Designing a minibinder against a CIA30 family protein

The target is a CIA30 family protein from the Bacteroidota/Chlorobiota group.

Target sequence: MNGQTVIFNFNSPSTSGEWTTINDVVMGGVSKSKFEIKSDSTATFSGNVLPDNNGGFASVRASLENEFKDYKEVVIRVKGDGNIYNLRFRTSNNFDGYSYQAKFKTEPGEWKEYTVPFSEFKPTFRGNTLSNKPKLESKNIKQIGILIADKQFGNFELTLDWIHFN

Starting binder sequence: MIEELRKQFEERLERVKDSPIEVKAAELWFDAFAEGDEQAILGVEEDLQVYGFSDPLIQVAREVKEMFEKAMQ

A model of the two together, with the target as the first chain:
């Protein structure tokens, strides 16, 4: 069993990653978001999700150079706003590749740790859970992301303290 | 030449011509590659992941990507 490893803790450039926001604006939506690394070694994903013009999502992603062979679970420490967020991993850079998804429900203003075994992530494409796909193995992960969608409109704020693999 | 690629692309649009939103998605995908706009490419990719777009649209998107990859070789 491998021990714990820090994926992000936002303490330095090397542990903060390069996060890119991707919103519904390409198709004409008007949602907005930003990802900001703060001086207190947290990162905030925040914005406003709006339904206009078939929109309704905001997301942020970062590439991972995963050197580790196997871990059993991901643990994130976040302070949310009551919304449900989607934690996503991808094992391919192909645009038509599926992503492994797990939802977590936050409580307004509370720091919480969410532990999700990699085996519990569901392969998803175009909003549908796929069958007959491999279980997620951390050694194959190329990308991590967070998505807010599912008609959760309005201002949102998710603050991340750290992300670990165990 | 971009005009040759657009002509090939327009032939593929026939597969989704009855869906205005899918035509728009396909055109945005093509334009993102033609302009080399990395943010737009990621944006359409995310839309393709989130929306329940048809199998024909996904196939058009694959072929557009292959078109540009081949042209860049």
């Amino acid at each position: 069993m491998n021990g714990q490893t820090v994926i992000f803790n936002f303490n330095s450039p090397s542990t903060s990653g390069e996060w890119t926001t991707i919103n519904d604006v390409v198709m004409g939506g008007v949602s907005k978001s930003k990802f900001e690394i703060k001086s207190d070694s947290t990162a905030t994903f925040s914005g406003n999700v709006l339904p206009d013009n078939n929109g309704g999502f905001a997301s942020v992603r970062a590439s991972l150079e995963n050197e580790f062979k196997d871990y059993k679970e991901v643990v994130i420490r976040v302070k949310g706003d009551g919304n449900i967020y989607n934690l996503r991993f991808r094992t391919s850079n192909n645009f038509d590749g599926y992503s492994y998804q797990a939802k977590f429900k936050t409580e307004p203003g509370e720091w919480k740790e969410y532990t999700v075994p990699f085996s519990e992530f569901k392969p998803t494409f175009r909003g549908n859970t796929l069958s007959n796909k491999p279980k997620l193995e951390s050694k194959n992960i190329k990308q991590i992301g967070i998505l807010i969608a599912d008609k959760q409109f309005g201002n949102f704020e998710l603050t991340l303290d750290w992300i670990h693999f165990n | 030449m971009i005009e040759e690629l657009r002509k090939q692309f327009e032939e593929r649009l026939e597969r989704v011509k009855d869906s205005p939103i899918e035509v728009k998605a396909a055109e945005l995908w093509f334009d993102a590659f033609a302009e080399g706009d990395e943010q737009a490419i990621l944006g359409v990719e995310e839309d393709l992941q989130v929306y329940g777009f048809s199998d024909p649209l996904i196939q058009v998107a694959r072929e557009v990507k292959e078109m540009f990859e081949k042209a860049m070789q």

Every structure and outcome here reflects a computational model's view of the interface, and none comes from a lab measurement.

The first step applies L42R+E46L+I58V to the starting binder, and predicted affinity falls sharply. Beforehand, binder Leu42 and Glu46 rest on target Ile22, Glu46 pairs with target Arg61 and Arg88, and binder Ile58 lies against target Phe125 and Arg126. The variant cannot be placed reliably, so its contacts are unknown. An extra arginine may be unwelcome near this basic patch.

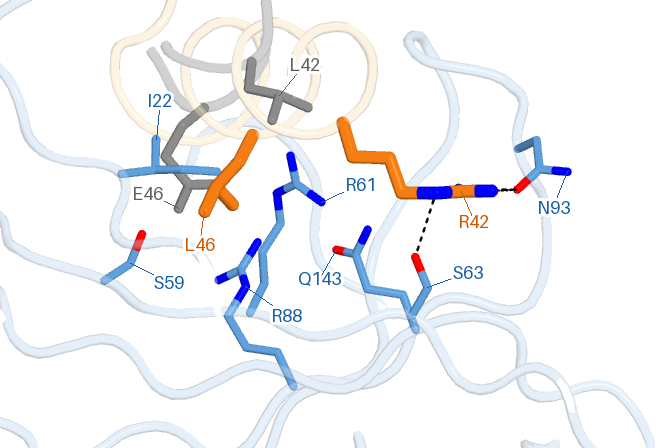
E46L+L42R near target Ile22, Ser59, Arg61 and Arg88, with old side chains gray, new ones orange and target residues blue. Throughout, dashed lines are the polar contacts of just the one model drawn; the text follows the consensus of the predictions, so the two can differ.

K24Y+L48F, also made on the starting design, is predicted to engage the target more strongly and becomes the current lead. Binder Lys24 hydrogen-bonds to the backbone of target Met27, whereas its replacement, Tyr24, leans on target Val26. Binder Ile21 and Ala25 now reach Val26 too. Binder Phe48 takes over the leucine's contact with target Phe95. Better nonpolar coverage of either target loop could explain the gain.

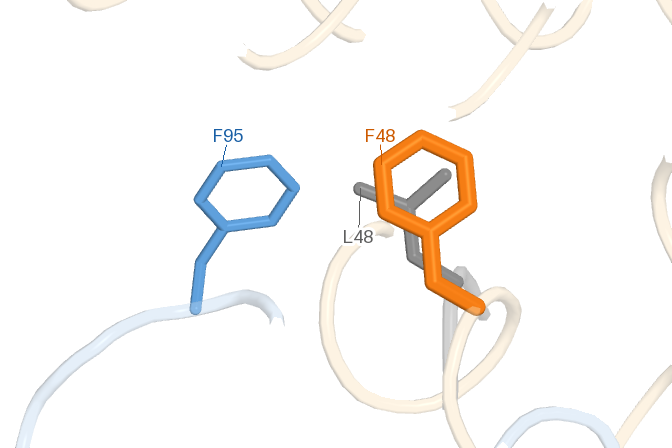
L48F beside target Phe95.

L42D+R62K is predicted to weaken binding greatly. In the lead, binder Leu42 covers target Ile22, while binder Arg62 touches target Phe95 and forms a salt bridge with Asp96. No dependable complex emerges for the variant. Lysine keeps the positive charge, so the likelier problem is a carboxylate facing a hydrophobic side chain.

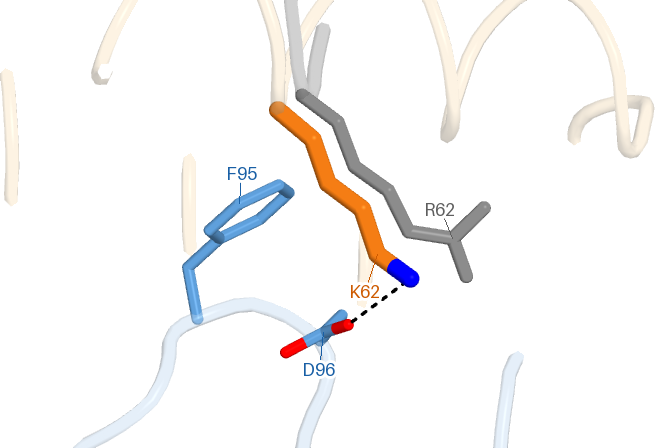
R62K beside target Phe95 and Asp96.

With E46Q+D47S+D55E, modelled affinity is higher than the current lead's, and all three changes carry forward. Binder Gln46 gives up the salt bridges to target Arg61 and Arg88 but still sits against Ile22 and Phe57 and hydrogen-bonds to Ser59. Binder Ser47 loses the aspartate's hydrogen bonds to the backbone of target Val25 and Val26, but also removes a negative charge close to target Asp24. Binder Glu55 keeps the salt bridge to target Arg126. Less repulsion and less buried charge are plausible benefits, though neither is isolated.

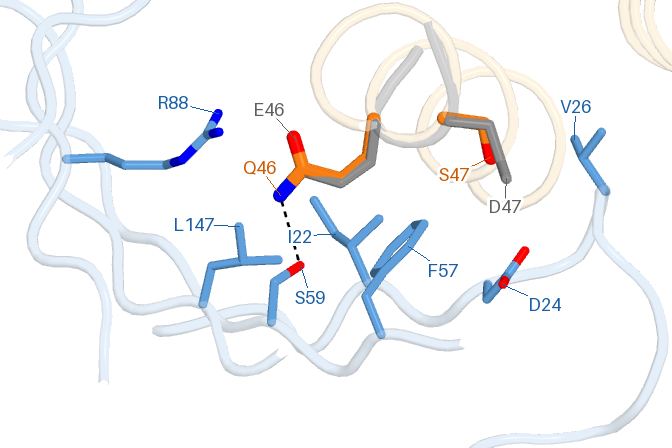
E46Q+D47S among target Ile22, Asp24, Val26, Phe57 and Ser59.

The Y24R+V44R+Q46E variant is expected to engage the target far less strongly than the current lead. Binder Tyr24 lies on target Val26, Val44 grazes target Val25 and Val26, and Gln46 bonds to target Ser59. The variant has no trustworthy pose, but arginines seem poor partners for those nonpolar valines.

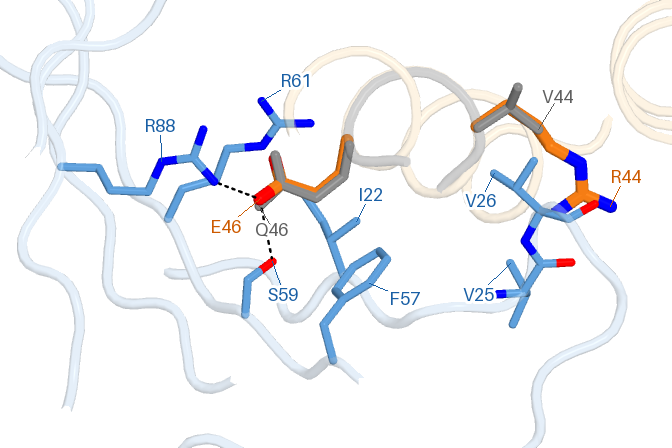
Q46E+V44R near target Val25, Val26, Ser59, Arg61 and Arg88.

The next step, E45D+F48Y+F53W, brings a large predicted loss of binding. In the lead, binder Glu45 and Phe48 both contact target Phe95, Glu45 pairs with target Arg61, and binder Phe53 touches target Met27. The variant's placement is uncertain. Each change stays within a chemical class, which suggests that length or shape matters at one or more of these positions.

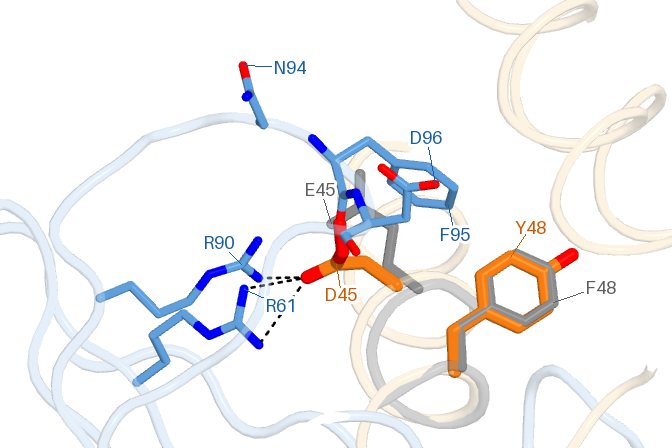
F48Y+E45D near target Arg61, Arg90, Phe95 and Asp96.

For F48A+A61F+R62V, computed affinity is far below the current lead's. Binder Phe48, Ala61 and Arg62 all help enclose target Phe95. The model finds no convincing complex afterwards. Moving the bulk from position 48 to 61 may deform this pocket, and valine cannot keep the salt bridge to target Asp96.

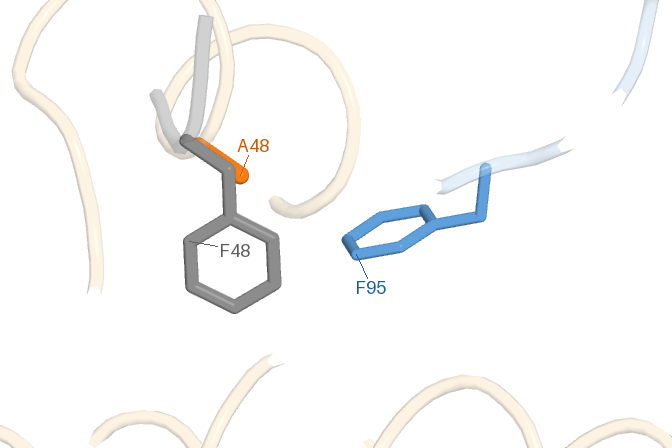
F48A beside target Phe95.

Q46S+F53V+I58F is modelled as binding much less strongly than the current lead. Binder Gln46 lies against target Ile22 and Phe57, Phe53 against target Met27, and Ile58 against target Phe125 and Arg126. Without a reliable new pose, one can only suggest that the smaller residues leave gaps or that the added ring crowds its neighbours.

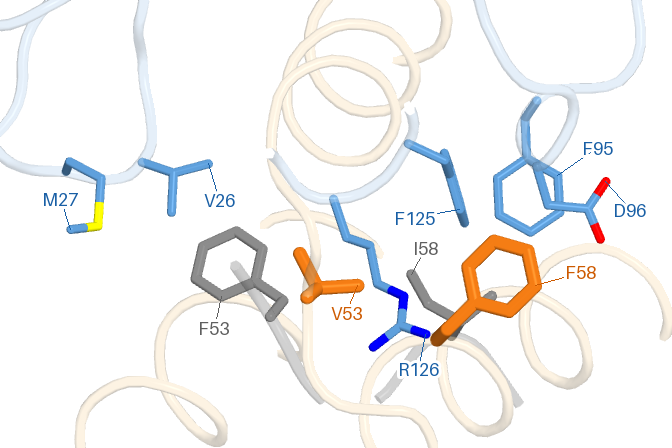
I58F+F53V, with the variant overlaid on the earlier design's pose, near target Met27, Phe95, Phe125 and Arg126.

Q46E+Q49D is predicted to weaken binding severely. Binder Glu46 regains salt bridges to target Arg61 and Arg88, and binder Asp49 pairs with target Arg88 and Arg90. However, Asp49 lacks the glutamine's hydrogen bond to the backbone of target Gly97 and its packing against Phe125. Binder Tyr51 also loses contact with target Asp24 and its bond to Gly56. Charged groups are costly to strip of water, and the new ion pairs apparently fail to make up for that cost and the lost fit.

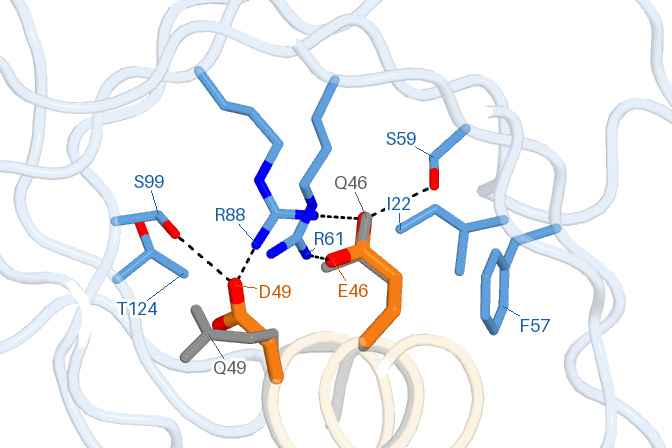
Q49D+Q46E among target Phe57, Ser59, Arg61, Arg88 and Ser99.

With Y24R+E45D+Q46L, predicted affinity is again far lower than the current lead's. The changes affect binder Tyr24 on target Val26, binder Glu45 by target Arg61 and Phe95, and binder Gln46 at target Ser59. Leucine cannot supply the glutamine's hydrogen bond, but no firm pose is available to show which change matters.

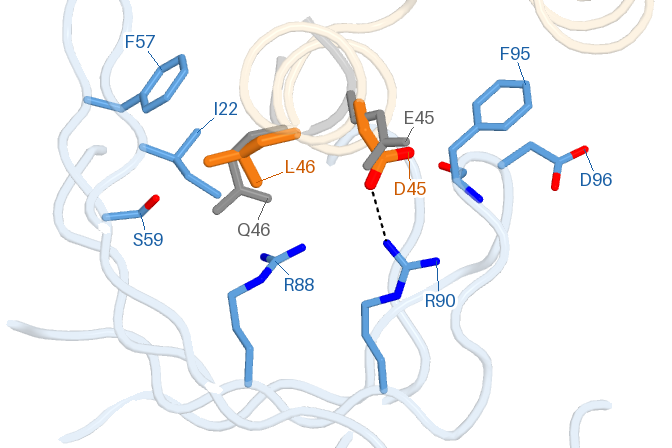
Q46L+E45D near target Ile22, Phe57, Ser59, Arg90 and Phe95.

W29M+Q49Y+F53Q is expected to hold the target far more weakly than the current lead does. Binder Trp29 touches target Phe95, binder Phe53 touches target Met27, and binder Gln49 hydrogen-bonds to target Ser99 and the backbone of Gly97. The variant is not docked with any certainty. Tyrosine may be unable to reproduce the glutamine's close polar fit.

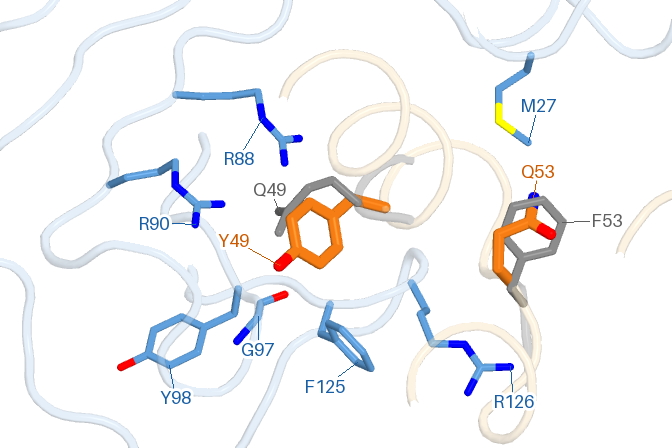
Q49Y+F53Q near target Met27, Arg88, Gly97, Phe125 and Arg126.

S19V+E27M+W29Y is predicted to strengthen binding, and the variant becomes the current lead. Binder positions 19 and 27 make no lasting target contact before or after, and Tyr29 only brushes target Phe95, where the tryptophan packed against it. Elsewhere, binder Ala25 regains target Val26 and binder Gln49 adds a hydrogen bond to target Arg88. The changed residues' own contacts do not explain the gain, which may be indirect.

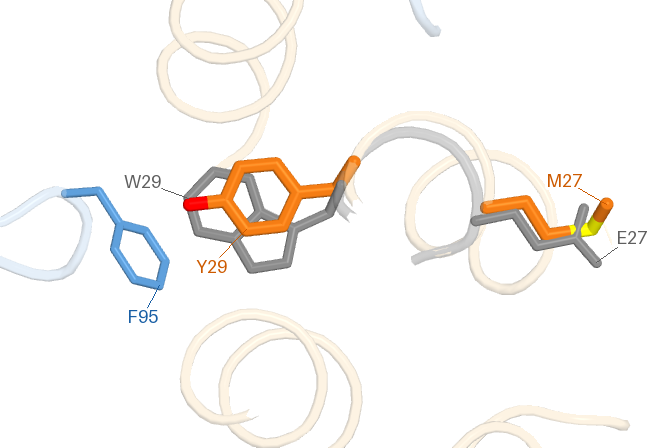
W29Y+E27M shown with target Phe95.

For Q39Y+F53Y, modelled affinity is lower than the current lead's. Binder position 39 only skims the target strand around Thr21 with either residue. Binder Tyr53 keeps the backbone hydrogen bond to target Arg126 but no longer rests on Met27, and binder Leu28 loses target Val25. Poorer coverage of this hydrophobic loop may account for the drop.

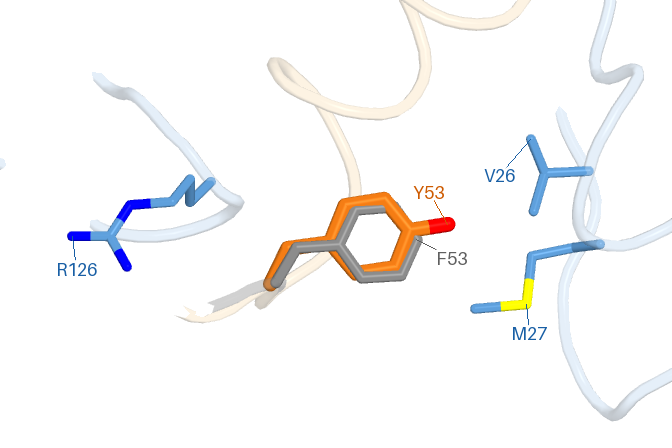
F53Y near target Val26, Met27 and Arg126.

The L28I+I58L+R62L variant is predicted to engage the target less strongly than the current lead. Binder Ile28 still covers target Val25 and Val26. Binder Leu58 trades target Arg126 for Phe95, and binder Leu62 touches target Asp96 without the former salt bridge. Binder Gln49 also loses its backbone bonds to target Arg126 and Gly127. The extra nonpolar contact seems not to replace these polar links.

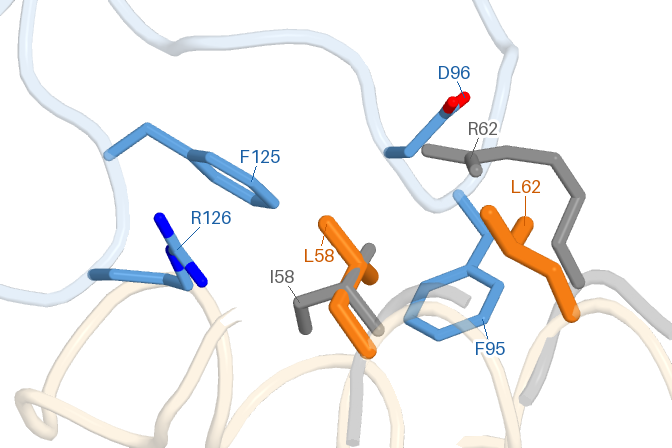
I58L+R62L near target Phe95, Asp96, Phe125 and Arg126.

Q46E+R62K is computed to weaken binding. Binder Lys62 preserves the arginine's contacts with target Phe95 and Asp96. Binder Glu46 restores the salt bridges to target Arg61 and Arg88, while binder Gln49 loses its hydrogen bond to Arg88. This hints that a neutral residue suits position 46 better, although the lysine could also contribute.

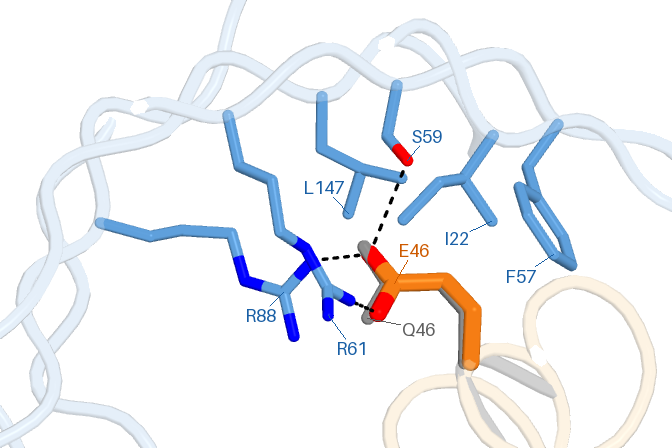
Q46E among target Ile22, Phe57, Ser59, Arg61 and Arg88.

Q46E+F48L+E55D returns three positions to their starting residues, and predicted affinity is lower than the current lead's. Binder Glu46 again pairs with target Arg61 and Arg88. Binder Leu48 stays on target Phe95 but loses a backbone bond to target Arg126, and binder Asp55 keeps its salt bridge to that arginine without packing against it. Binder Gln49 loses hydrogen bonds to target Arg88, Ser99 and Gly127, so a loosened polar network may be responsible.

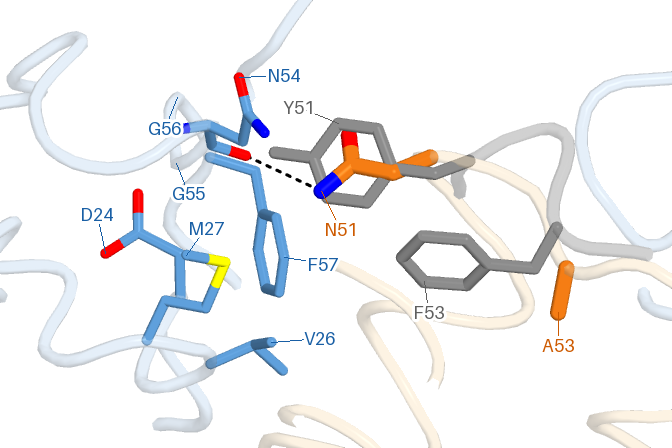
Y51N+F53A near target Asp24, Met27, Gly55, Gly56 and Phe57.



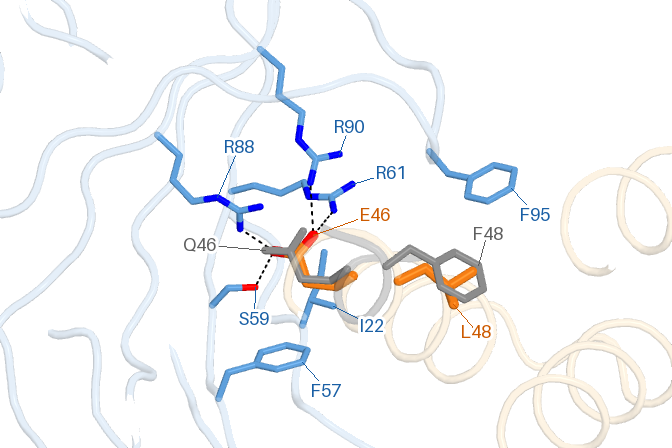
Q46E+F48L near target Phe57, Ser59, Arg61, Arg88 and Phe95.

In the step immediately before that reversion, L28Y+Y51N+F53A is expected to bind far less strongly than the same lead. Binder Leu28 covers target Val25 and Val26, and binder Phe53 covers target Met27. Binder Tyr51 nestles among target Asp24, Met27, Gly55 and Phe57, hydrogen-bonding to Asp24 and the Gly56 backbone. The variant has no settled pose, but removing both loop rings probably sacrifices much of this packing.

V44W+Q49N+K65W is predicted to weaken binding greatly. In the lead, binder Val44 meets target Val26 and binder Lys65 meets target Phe95, while binder Gln49 reaches target Arg88, Ser99 and the backbone of Phe95 and Gly97. The model cannot place the variant reliably. Asparagine may be too short for that network, and either tryptophan could crowd the interface.

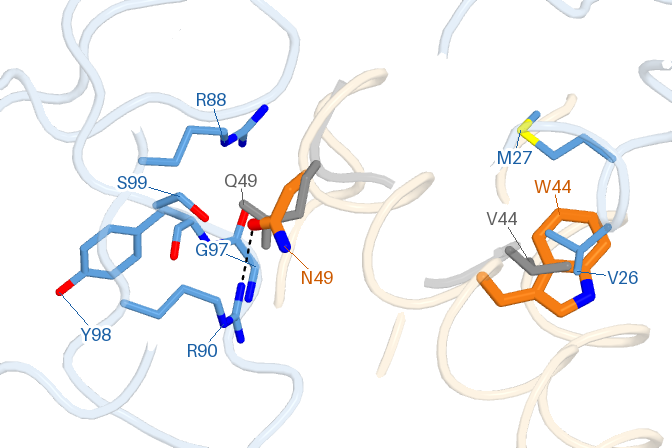
Q49N+V44W near target Val26, Arg88, Gly97 and Ser99.

With E45D+Y51E+R62Y, computed affinity is far below the current lead's. Binder Glu45 and Arg62 border target Phe95, Arg62 pairs with target Asp96, and binder Tyr51 bonds to target Asp24. The new contacts are unknown, but glutamate at position 51 would remove the ring and could bring a like charge close to Asp24.

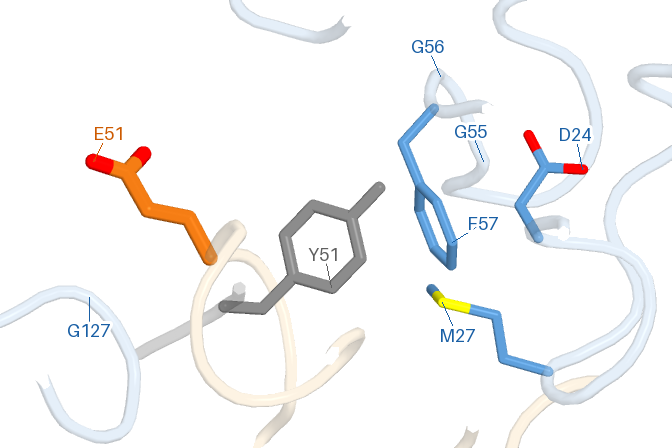
Y51E among target Asp24, Met27, Gly55, Gly56 and Phe57.

The best design overall carries S19V+K24Y+E27M+W29Y+E46Q+D47S+L48F+D55E. It is predicted to bind far better than the starting design, and its interface is modelled with confidence.

Final binder sequence: MIEELRKQFEERLERVKDVPIEVYAAMLYFDAFAEGDEQAILGVEQSFQVYGFSEPLIQVAREVKEMFEKAMQ

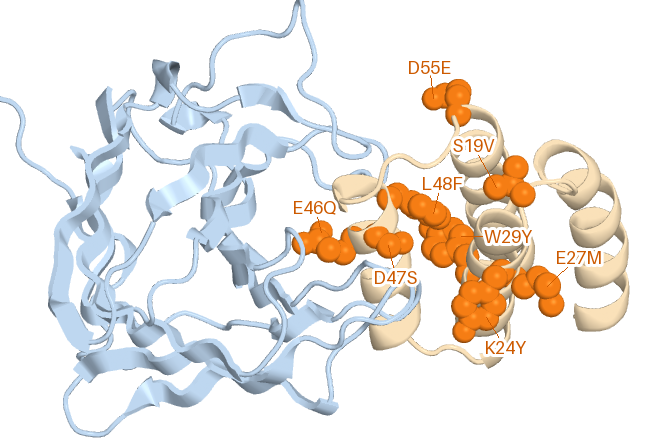
The final complex, with the target pale blue, the binder pale orange and side chains that differ from the start as orange spheres.

The predictions favor a binder that covers two hydrophobic features and fits neutral polar groups between them, though every step combines changes and single-position preferences remain inferences. The target loop of Val25, Val26 and Met27 is met by nonpolar binder Ile21, Ala25, Leu28, Val44 and Phe53, with a small, uncharged Ser47 alongside. Target Phe95 is enclosed by the binder's aromatic Phe48, small Ala61 and long-chained Glu45, Arg62 and Lys65.

Between these features, the favored binder has Leu42 on target Ile22, Val50 on target Phe57 and Leu147, and glutamines at 46 and 49 to hydrogen-bond with target Ser59, Arg88, Ser99 and nearby backbone. Binder Tyr51 offers both a ring and a hydroxyl beside target Asp24 and Phe57, and binder Ile58 supports target Phe125 and Arg126. The retained salt bridges join binder Glu55 to target Arg126 and binder Arg62 to target Asp96.

The predictions disfavor variants with acids at binder positions 46 and 49, even when these form salt bridges with the target's arginines. They also argue against charges at 42 or 44, a shorter side chain at 45, added bulk at 44 or 61, and replacing binder Gln49, Tyr51, Phe53 or Arg62.